Nanobody against formate dehydrogenase subunit delta: what each substitution does at the interface

Target, formate dehydrogenase subunit delta from Sporichthya (possibly one domain of it): MNTKPPPRPAVKQAMAIAAQYKDKPGDKAAMMVAAQIRMFWDPHMQKLLRDGIAAGEVDDPVILKAVDLI
Binder, the starting nanobody (VHH) and first template: QVQLVESGGGLVQAGGSLRLSCAASGALSSHTVITWFRQAPGKEREFVAAVRLESGLTTYLPSVKGRFTISRDNAKNTVYLQMSSLKPEDTAVYYCGGQEIGVNRNFENFDYWGQGTQVTVSS

Backbone model:
């Protein structure tokens, strides 16, 4: 019945990372999300996250900023 | 399971330098990220720096970037944190942790923390 598919796994994982920093100022949260992706994700998973953003799967400004900081 | 042991802490005057060691009990996979954290009394644990062993890729807390440098000696399974231009706010217990790369991994999910090594920076 839903008209939008669930977020792809790379987007879901980025959302889980961002949730760890929900109590931090947005710029610090974005920096930590970017650092985790930079250090733990391979380039293919990073591309899948960017594809999900381009497909409109992400509203969270912390994730949108983090992608620019990787 | 590999164990990590921190050492090299001590008392140093502001502006001074220390080198911390993170020694592994056995061989580390090249797919390991080694992370330094610190915690001062009454404060939350704070990410300091990390290195991805395969590539040497590093990232640093902005307040320590340019003052702290990660290096490693693969023959000794040891990662170092060279700290210079130390400030009183760097006073903390420093811990290292290791985890293999993966999309569901993160700096906060290590299975253990050692006893740490105390760094005290006096004015």
């Amino acid at each position: 019945m839903n008209t939008k598919p669930p977020p792809r796994p790379a987007v879901k994982q980025a959302m889980a990372i961002a949730a760890q920093y929900k109590d931090k100022p947005g710029d610090k949260a974005a920096m930590m999300v970017a650092a985790q992706i930079r250090m733990f994700w391979d380039p293919h998973m990073q591309k899948l996250l960017r594809d999900g953003i381009a497909a409109g799967e992400v509203d969270d400004p912390v994730i949108l900023k983090a992608v620019d900081l990787i | 399971q590999v164990q990590l042991v921190e050492s090299g802490g001590g008392l140093v005057q502001a502006g001074g330098s220390l080198r911390l060691s993170c020694a592994a009990s056995g061989a580390l996979s090249s797919h390991t990220v080694i992370t330094w954290f610190r915690q001062a009394p009454g404060k939350e644990r704070e990410f300091v720096a990390a290195v991805r062993l395969e590539s040497g890729l590093t990232t640093y807390l902005p307040s320590v970037k340019g003052r702290f440098t990660i290096s490693r000696d693969n023959a000794k399974n040891t990662v170092y944190l060279q700290m210079s231009s130390l400030k009183p706010e760097d006073t903390a217990v420093y811990y290292c942790g290791g985890q293999e790369i993966g999309v569901n991994r993160n700096f906060e999910n290590f299975d253990y923390w050692g006893q740490g090594t105390q760094v005290t920076v006096s004015s």

Numbering is sequential along each chain as shown, not an antibody scheme. Everything below, structures and outcomes alike, is what a structure prediction model expects; none of it is measured, and real binding may differ.

The site on the target is mostly helical and rich in large hydrophobic side chains: Met31, Met32, Met39, Phe40 and Met45, with Trp41 in a loop beside them. Polar and charged residues surround these, namely Gln13, Gln20, Tyr21, Lys24, Gln36 and Arg38. The binder covers the site mainly with CDR3. Its Phe107 sits among target Met32, Ala35, Gln36, Met39 and Phe40, while Val103 lies against Gln13, Trp41 and Met45. CDR2 covers Arg38 and Met39, CDR1 adds Val33 against Met39 and Phe40, and framework Glu44 forms a salt bridge with Lys24.

1. The variant carries p.Gly102Val, in the middle of CDR3. In the template, Gly102 pairs backbone to backbone with target Phe40 through a hydrogen bond. Annotation for the binder: p.Gly102Val is predicted to make it bind the target worse. The model settles on no reliable placement, so no new contacts can be read. A likely reason is bulk: glycine has no side chain, and valine puts a branched one right where the two backbones meet. The template is unchanged.

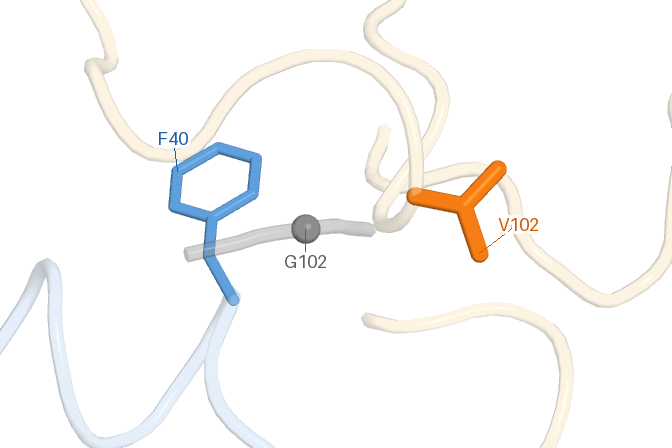
Close-up of p.Gly102Val laid onto the earlier design's pose, with the old side chain in gray, the new one in orange and target Phe40 in blue. Dashes in these pictures mark polar contacts in a single prediction; the description keeps to bonds found in a majority of the models.

2. The variant carries p.Gly102Ile, at the same CDR3 position and on the same template, so the residue being replaced again offers only its backbone hydrogen bond to the backbone of target Phe40. The predicted verdict on p.Gly102Ile is reduced binding. Once more the model gives no pose worth interpreting. Isoleucine is also branched and is larger than valine, so the same inference about crowding applies. The template stays as it is.

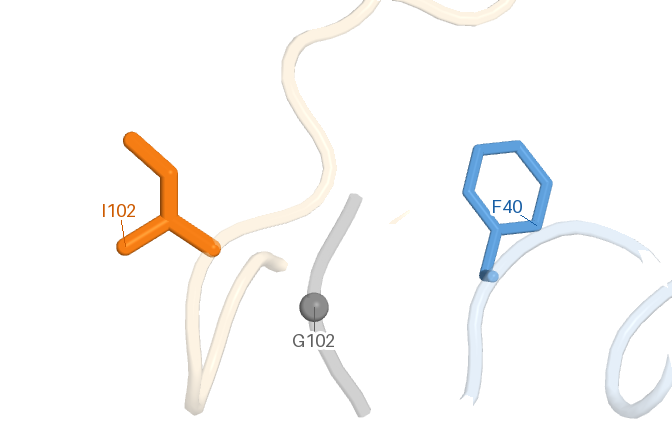
Close-up of p.Gly102Ile laid onto the earlier design's pose, with target Phe40.

3. The variant carries p.Arg105Ala, further along CDR3. Arg105 rests against the ring of target Phe40 and has no acidic partner on the target. Entry for p.Arg105Ala: relative to the template, binding is predicted to improve. Ala105 still touches Phe40, and Ala50 in CDR2 now reaches Met39, although the backbone of Val103 gives up its hydrogen bond to Trp41. Plausibly, a small nonpolar residue suits this hydrophobic spot better than a long charged one. This variant becomes the template.

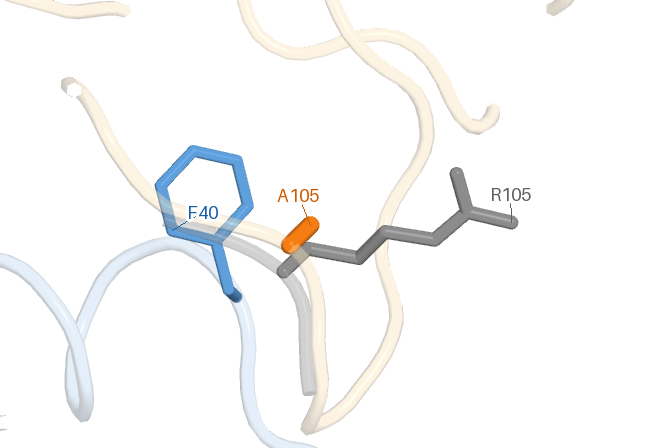
Close-up of p.Arg105Ala, with target Phe40.

4. The variant carries p.Thr59Tyr, at the end of CDR2, where Thr59 makes a modest contact with target Met39. Annotation for the binder: p.Thr59Tyr is predicted to make it bind the target worse. Tyr59 touches more of the target, reaching Ala35 and Arg38 as well as Met39. However, nearby Arg52 loses both its contact with Met39 and its side-chain hydrogen bond to that residue's backbone. The bulk of tyrosine may disturb its neighbor, at a cost the extra contact does not repay. The template is kept.

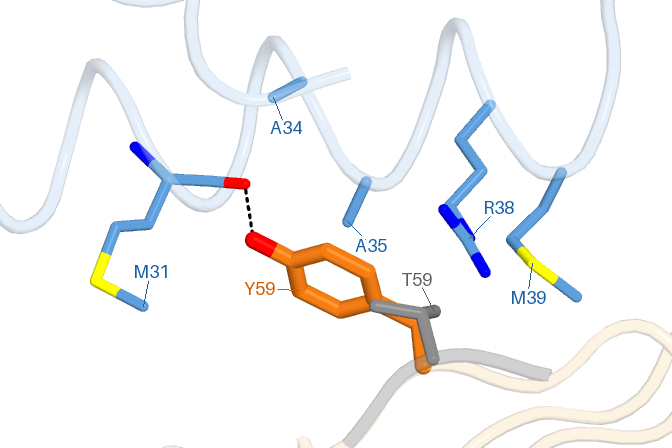
Close-up of p.Thr59Tyr, with target Met31, Ala34, Ala35, Arg38 and Met39.

5. The variant carries p.Phe107Tyr, in the part of CDR3 that touches the most target residues. Phe107 sits against Met32, Ala35, Gln36, Met39 and Phe40. The predicted verdict on p.Phe107Tyr is strongly reduced binding. The model no longer places the binder with any confidence. The two side chains differ only by a hydroxyl, so the likely problem is a polar group brought into largely hydrophobic surroundings. The template does not change.

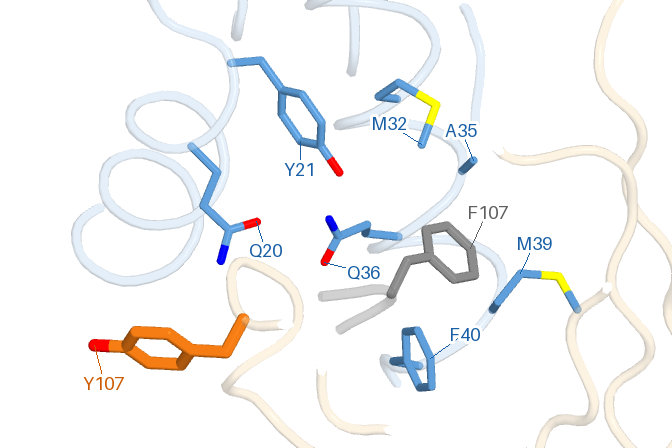
Close-up of p.Phe107Tyr laid onto the earlier design's pose, with target Gln20, Tyr21, Met32, Ala35, Gln36, Met39 and Phe40.

6. The variant carries p.Val51Ala and p.Arg52Lys, side by side in CDR2. Val51 only grazes target Met39. Arg52 lies against Met39, and its side chain hydrogen-bonds to the backbones of Met39 and Trp41. Entry for p.Val51Ala with p.Arg52Lys: relative to the template, binding is predicted to deteriorate. Ala51 still grazes Met39, and Lys52 keeps its contact there but not the hydrogen bonds. Losing those bonds is a reasonable suspect, though the pair was not tested apart. The template stands.

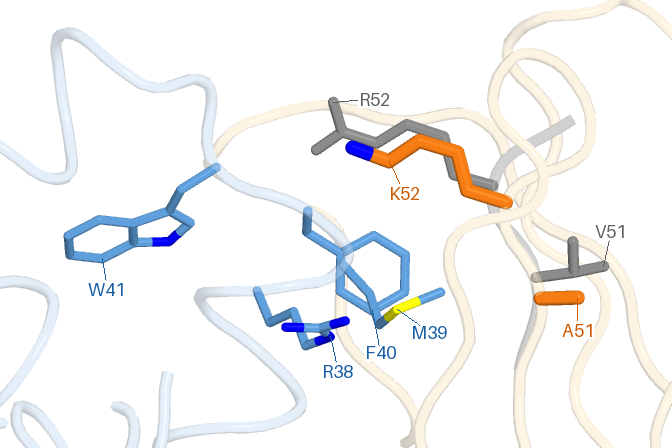
Close-up of p.Val51Ala and p.Arg52Lys, with target Arg38, Met39, Phe40 and Trp41.

7. The variant carries p.Ala105Leu, at the CDR3 position that was arginine in the starting design. Ala105 makes a small contact with target Phe40. Annotation for the binder: p.Ala105Leu is predicted to make it bind the target much worse. No dependable pose comes back. Leucine is as nonpolar as alanine but considerably larger, which suggests that size, and not only charge, matters at this position. The template remains the one with Ala105.

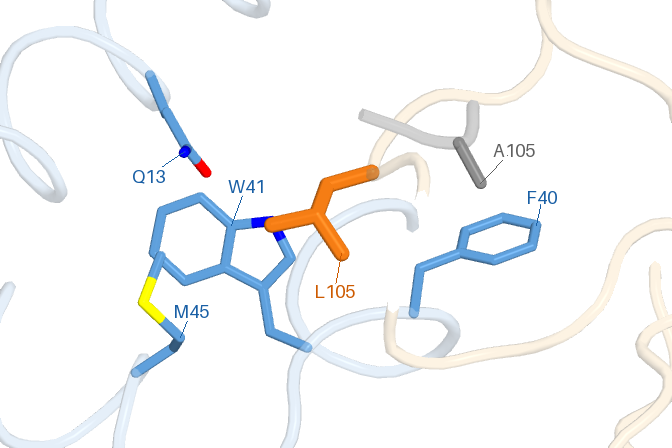
Close-up of p.Ala105Leu, with target Gln13, Phe40, Trp41 and Met45.

8. The variant carries p.Ile101Met, in CDR3 just before Gly102. Ile101 lies against target Phe40. The predicted verdict on p.Ile101Met is improved binding. Met101 touches the same Phe40, while Arg52 loses its contact with Met39 and its hydrogen bond to the Met39 backbone. Methionine is unbranched and more flexible than isoleucine, which may let it fit the aromatic ring better, but the listed contacts do not show a clear gain. This variant becomes the template.

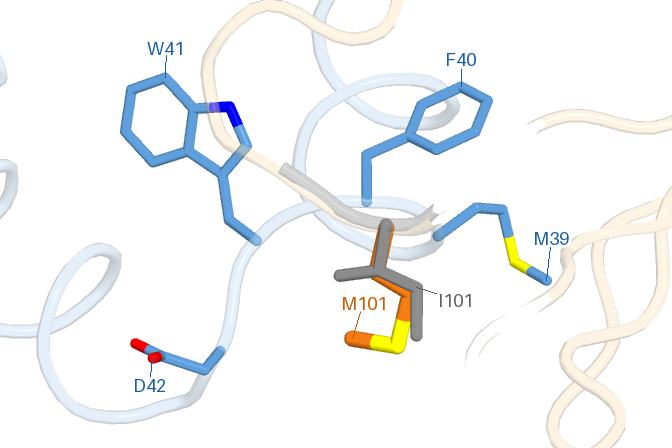
Close-up of p.Ile101Met, with target Met39, Phe40, Trp41 and Asp42.

9. The variant carries p.Asn104Ser, in CDR3 between Val103 and Ala105. Asn104 comes only marginally close to target Gln13. Entry for p.Asn104Ser: relative to the template, binding is predicted to deteriorate. Ser104 has the same marginal approach to Gln13. Elsewhere, Phe110 picks up a contact with Phe40 and Thr59 drops one with Ala35. These small shifts do not explain the result, so the cause stays open. The template is retained.

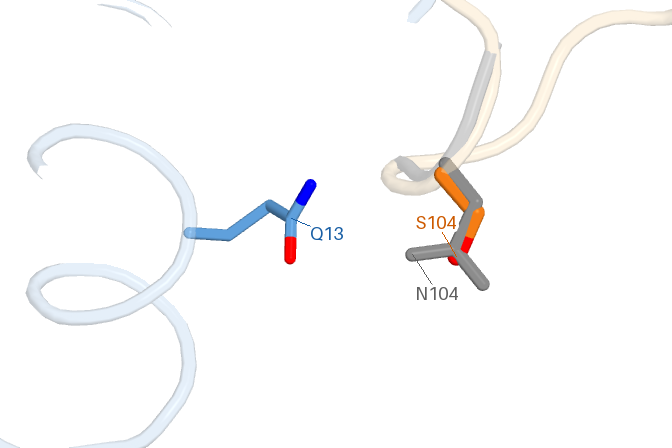
Close-up of p.Asn104Ser, with target Gln13.

10. The variant carries p.Thr58Ser in CDR2 and p.Phe107Tyr in CDR3. The backbone of Thr58 hydrogen-bonds to target Arg38. Phe107 keeps its broad hydrophobic contact, and its backbone also hydrogen-bonds to Gln36. Annotation for the binder: p.Thr58Ser with p.Phe107Tyr is predicted to make it bind the target much worse. The pose is again unreliable. The result matches p.Phe107Tyr on its own in the earlier template, so the tyrosine hydroxyl is a likely contributor; the effect of Ser58 cannot be separated. The template is not replaced.

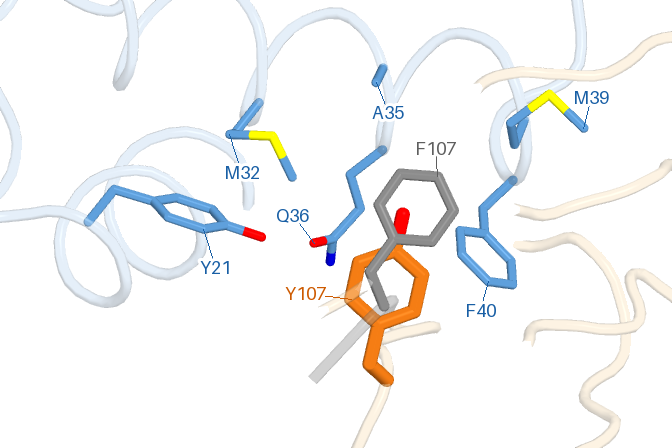
Close-up of p.Phe107Tyr, with target Tyr21, Met32, Ala35, Gln36, Met39 and Phe40.

11. The variant carries p.Phe107Ile and p.Glu108Gln, neighbors in CDR3. Phe107 fills the same hydrophobic surroundings as before, and Glu108 both touches and hydrogen-bonds to target Tyr21. The predicted verdict on p.Phe107Ile with p.Glu108Gln is strongly reduced binding. The model offers no pose that can be trusted. Isoleucine is hydrophobic but smaller than phenylalanine and not aromatic, which may leave the site poorly filled; any share due to Gln108 is unknown. The template carries on.

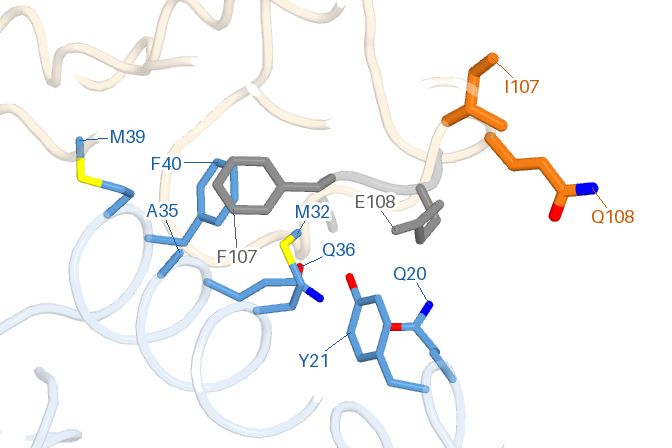
Close-up of p.Phe107Ile and p.Glu108Gln laid onto the earlier design's pose, with target Gln20, Tyr21, Met32, Ala35, Gln36, Met39 and Phe40.

12. The variant carries p.Leu57Phe in CDR2 and p.Phe107Gly in CDR3. Leu57 lies against target Arg38, and Phe107 holds its wide contact with the methionines, Ala35, Gln36 and Phe40. Entry for p.Leu57Phe with p.Phe107Gly: relative to the template, binding is predicted to deteriorate sharply. No confident arrangement emerges. Glycine removes the whole aromatic side chain, a likely contributor, while the effect of Phe57 is hidden by the pairing. The template is the same as before.

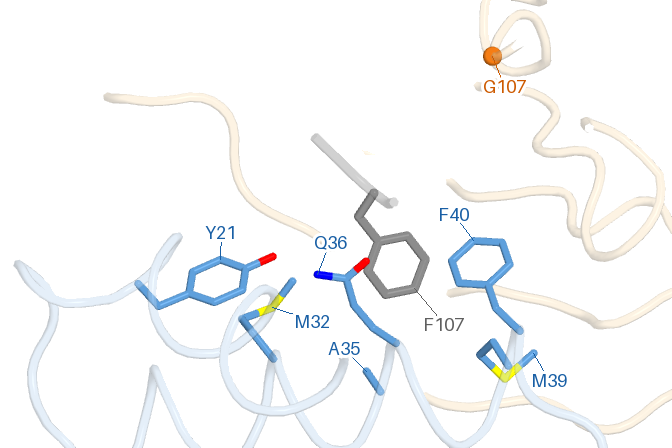
Close-up of p.Phe107Gly laid onto the earlier design's pose, with target Tyr21, Met32, Ala35, Gln36, Met39 and Phe40.

13. The variant carries p.Asn106Ser and p.Glu108Leu, on either side of Phe107. Asn106 hydrogen-bonds to target Gln20, and Glu108 touches and hydrogen-bonds to Tyr21. Annotation for the binder: p.Asn106Ser with p.Glu108Leu is predicted to make it bind the target better. Ser106 keeps the bond to Gln20. Leu108 gives up the one to Tyr21 but lies against both Gln20 and Tyr21. Arg52 now hydrogen-bonds to the backbones of Arg38 and Met39, and the backbone of Ala105 to Gln36, while Thr59 leaves Ala35. Nonpolar contact with the tyrosine ring may outweigh the lost bond, but the two substitutions share the credit. This variant becomes the template.

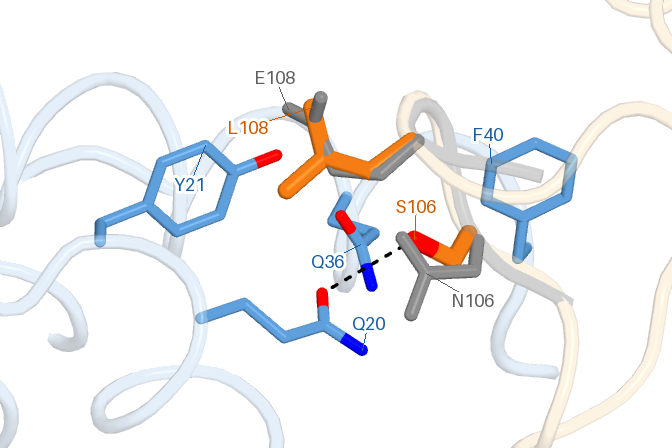
Close-up of p.Asn106Ser and p.Glu108Leu, with target Gln20, Tyr21, Gln36 and Phe40.

14. The variant carries p.Val103Gly and p.Leu108Ile, both in CDR3. Val103 lies against target Gln13, Trp41 and Met45, with a backbone hydrogen bond to Gln13; Leu108 covers Gln20 and Tyr21. The predicted verdict on p.Val103Gly with p.Leu108Ile is reduced binding. Gly103 is left with only faint contact and no hydrogen bond, whereas Ile108 touches the same residues as leucine. The missing valine side chain is the likelier cause, though the pair leaves this unproven. The template holds.

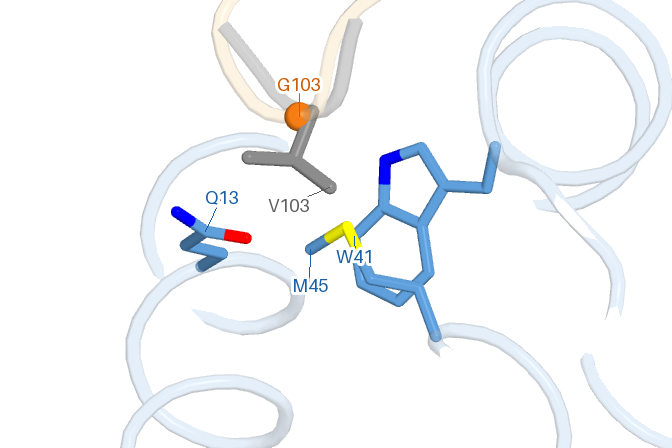
Close-up of p.Val103Gly, with target Gln13, Trp41 and Met45.

15. The variant carries p.Phe110Leu, near the end of CDR3, where Phe110 has no lasting contact with the target. Entry for p.Phe110Leu: relative to the template, predicted binding persists essentially unchanged. Leu110 just grazes Phe40, and Gln99 loses its own contact with that residue. A position so little involved with the target can plausibly accept another hydrophobic residue at no clear cost or benefit. The template is not updated.

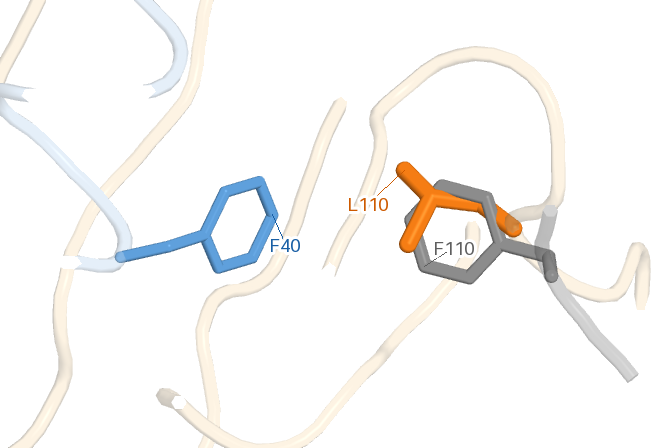
Close-up of p.Phe110Leu, with target Phe40.

16. The variant carries p.Leu57Ala in CDR2 and p.Val103Pro in CDR3. Leu57 lies against target Arg38 and Met39; Val103 touches Gln13, Trp41 and Met45 and hydrogen-bonds to Gln13 through its backbone. Annotation for the binder: p.Leu57Ala with p.Val103Pro is predicted to make it bind the target worse. Ala57 barely reaches its former partners. Pro103 keeps the hydrogen bond, Trp41 and Met45, but not the side-chain contact with Gln13, and Arg52 loses its bond to the Met39 backbone. Reduced hydrophobic contact is a fair inference, with neither substitution singled out. The template is unchanged.

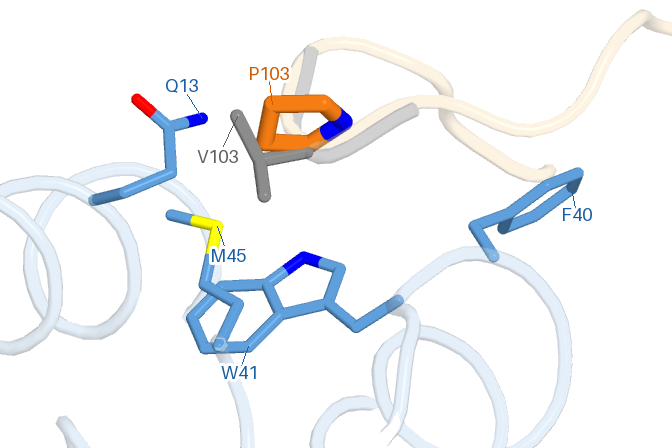
Close-up of p.Val103Pro, with target Gln13, Phe40, Trp41 and Met45.

The best design overall is therefore the template from variant 13, which combines p.Ile101Met, p.Arg105Ala, p.Asn106Ser and p.Glu108Leu. It is predicted to bind much better than the starting nanobody, with moderate confidence in the modelled interface.

Final binder: QVQLVESGGGLVQAGGSLRLSCAASGALSSHTVITWFRQAPGKEREFVAAVRLESGLTTYLPSVKGRFTISRDNAKNTVYLQMSSLKPEDTAVYYCGGQEMGVNASFLNFDYWGQGTQVTVSS

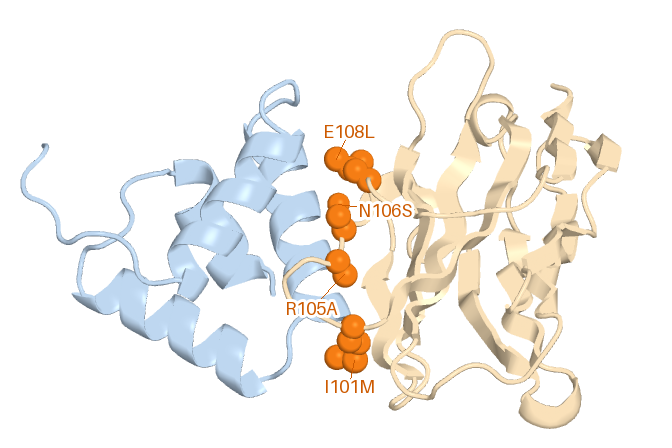
The whole final complex, with the target in pale blue, the binder in pale orange and the side chains that differ from the start as orange spheres.

What this target wants from a binder, as far as the predictions go, is a CDR3 that meets its methionines and Phe40 with well-fitted hydrophobic groups. Position 107 matters most clearly: keep phenylalanine, since tyrosine alone is predicted to be much worse, and isoleucine and glycine fare as badly in paired variants. Position 102 favors glycine, and branched side chains are best avoided there. Position 105 favors a small residue such as alanine over arginine or leucine, and position 101 favors methionine over isoleucine.

Other lessons are softer because substitutions came together. Leucine at 108 beside Tyr21, with serine at 106 bonded to Gln20, looks favorable as a pair. Valine at 103 and leucine at 57 appear worth keeping for their hydrophobic contact, and arginine at 52 for its hydrogen bonds to the target's backbone, though those bonds come and go between models. Threonine at 59 is preferred to tyrosine, a reminder that more contact is not always better. Asparagine at 104 is preferred to serine for no visible reason, and position 110 tolerates leucine. The Glu44 salt bridge with Lys24 and the contacts of Val33, Phe47 and Pro62 are never varied, so keeping them is the cautious choice, not a tested one.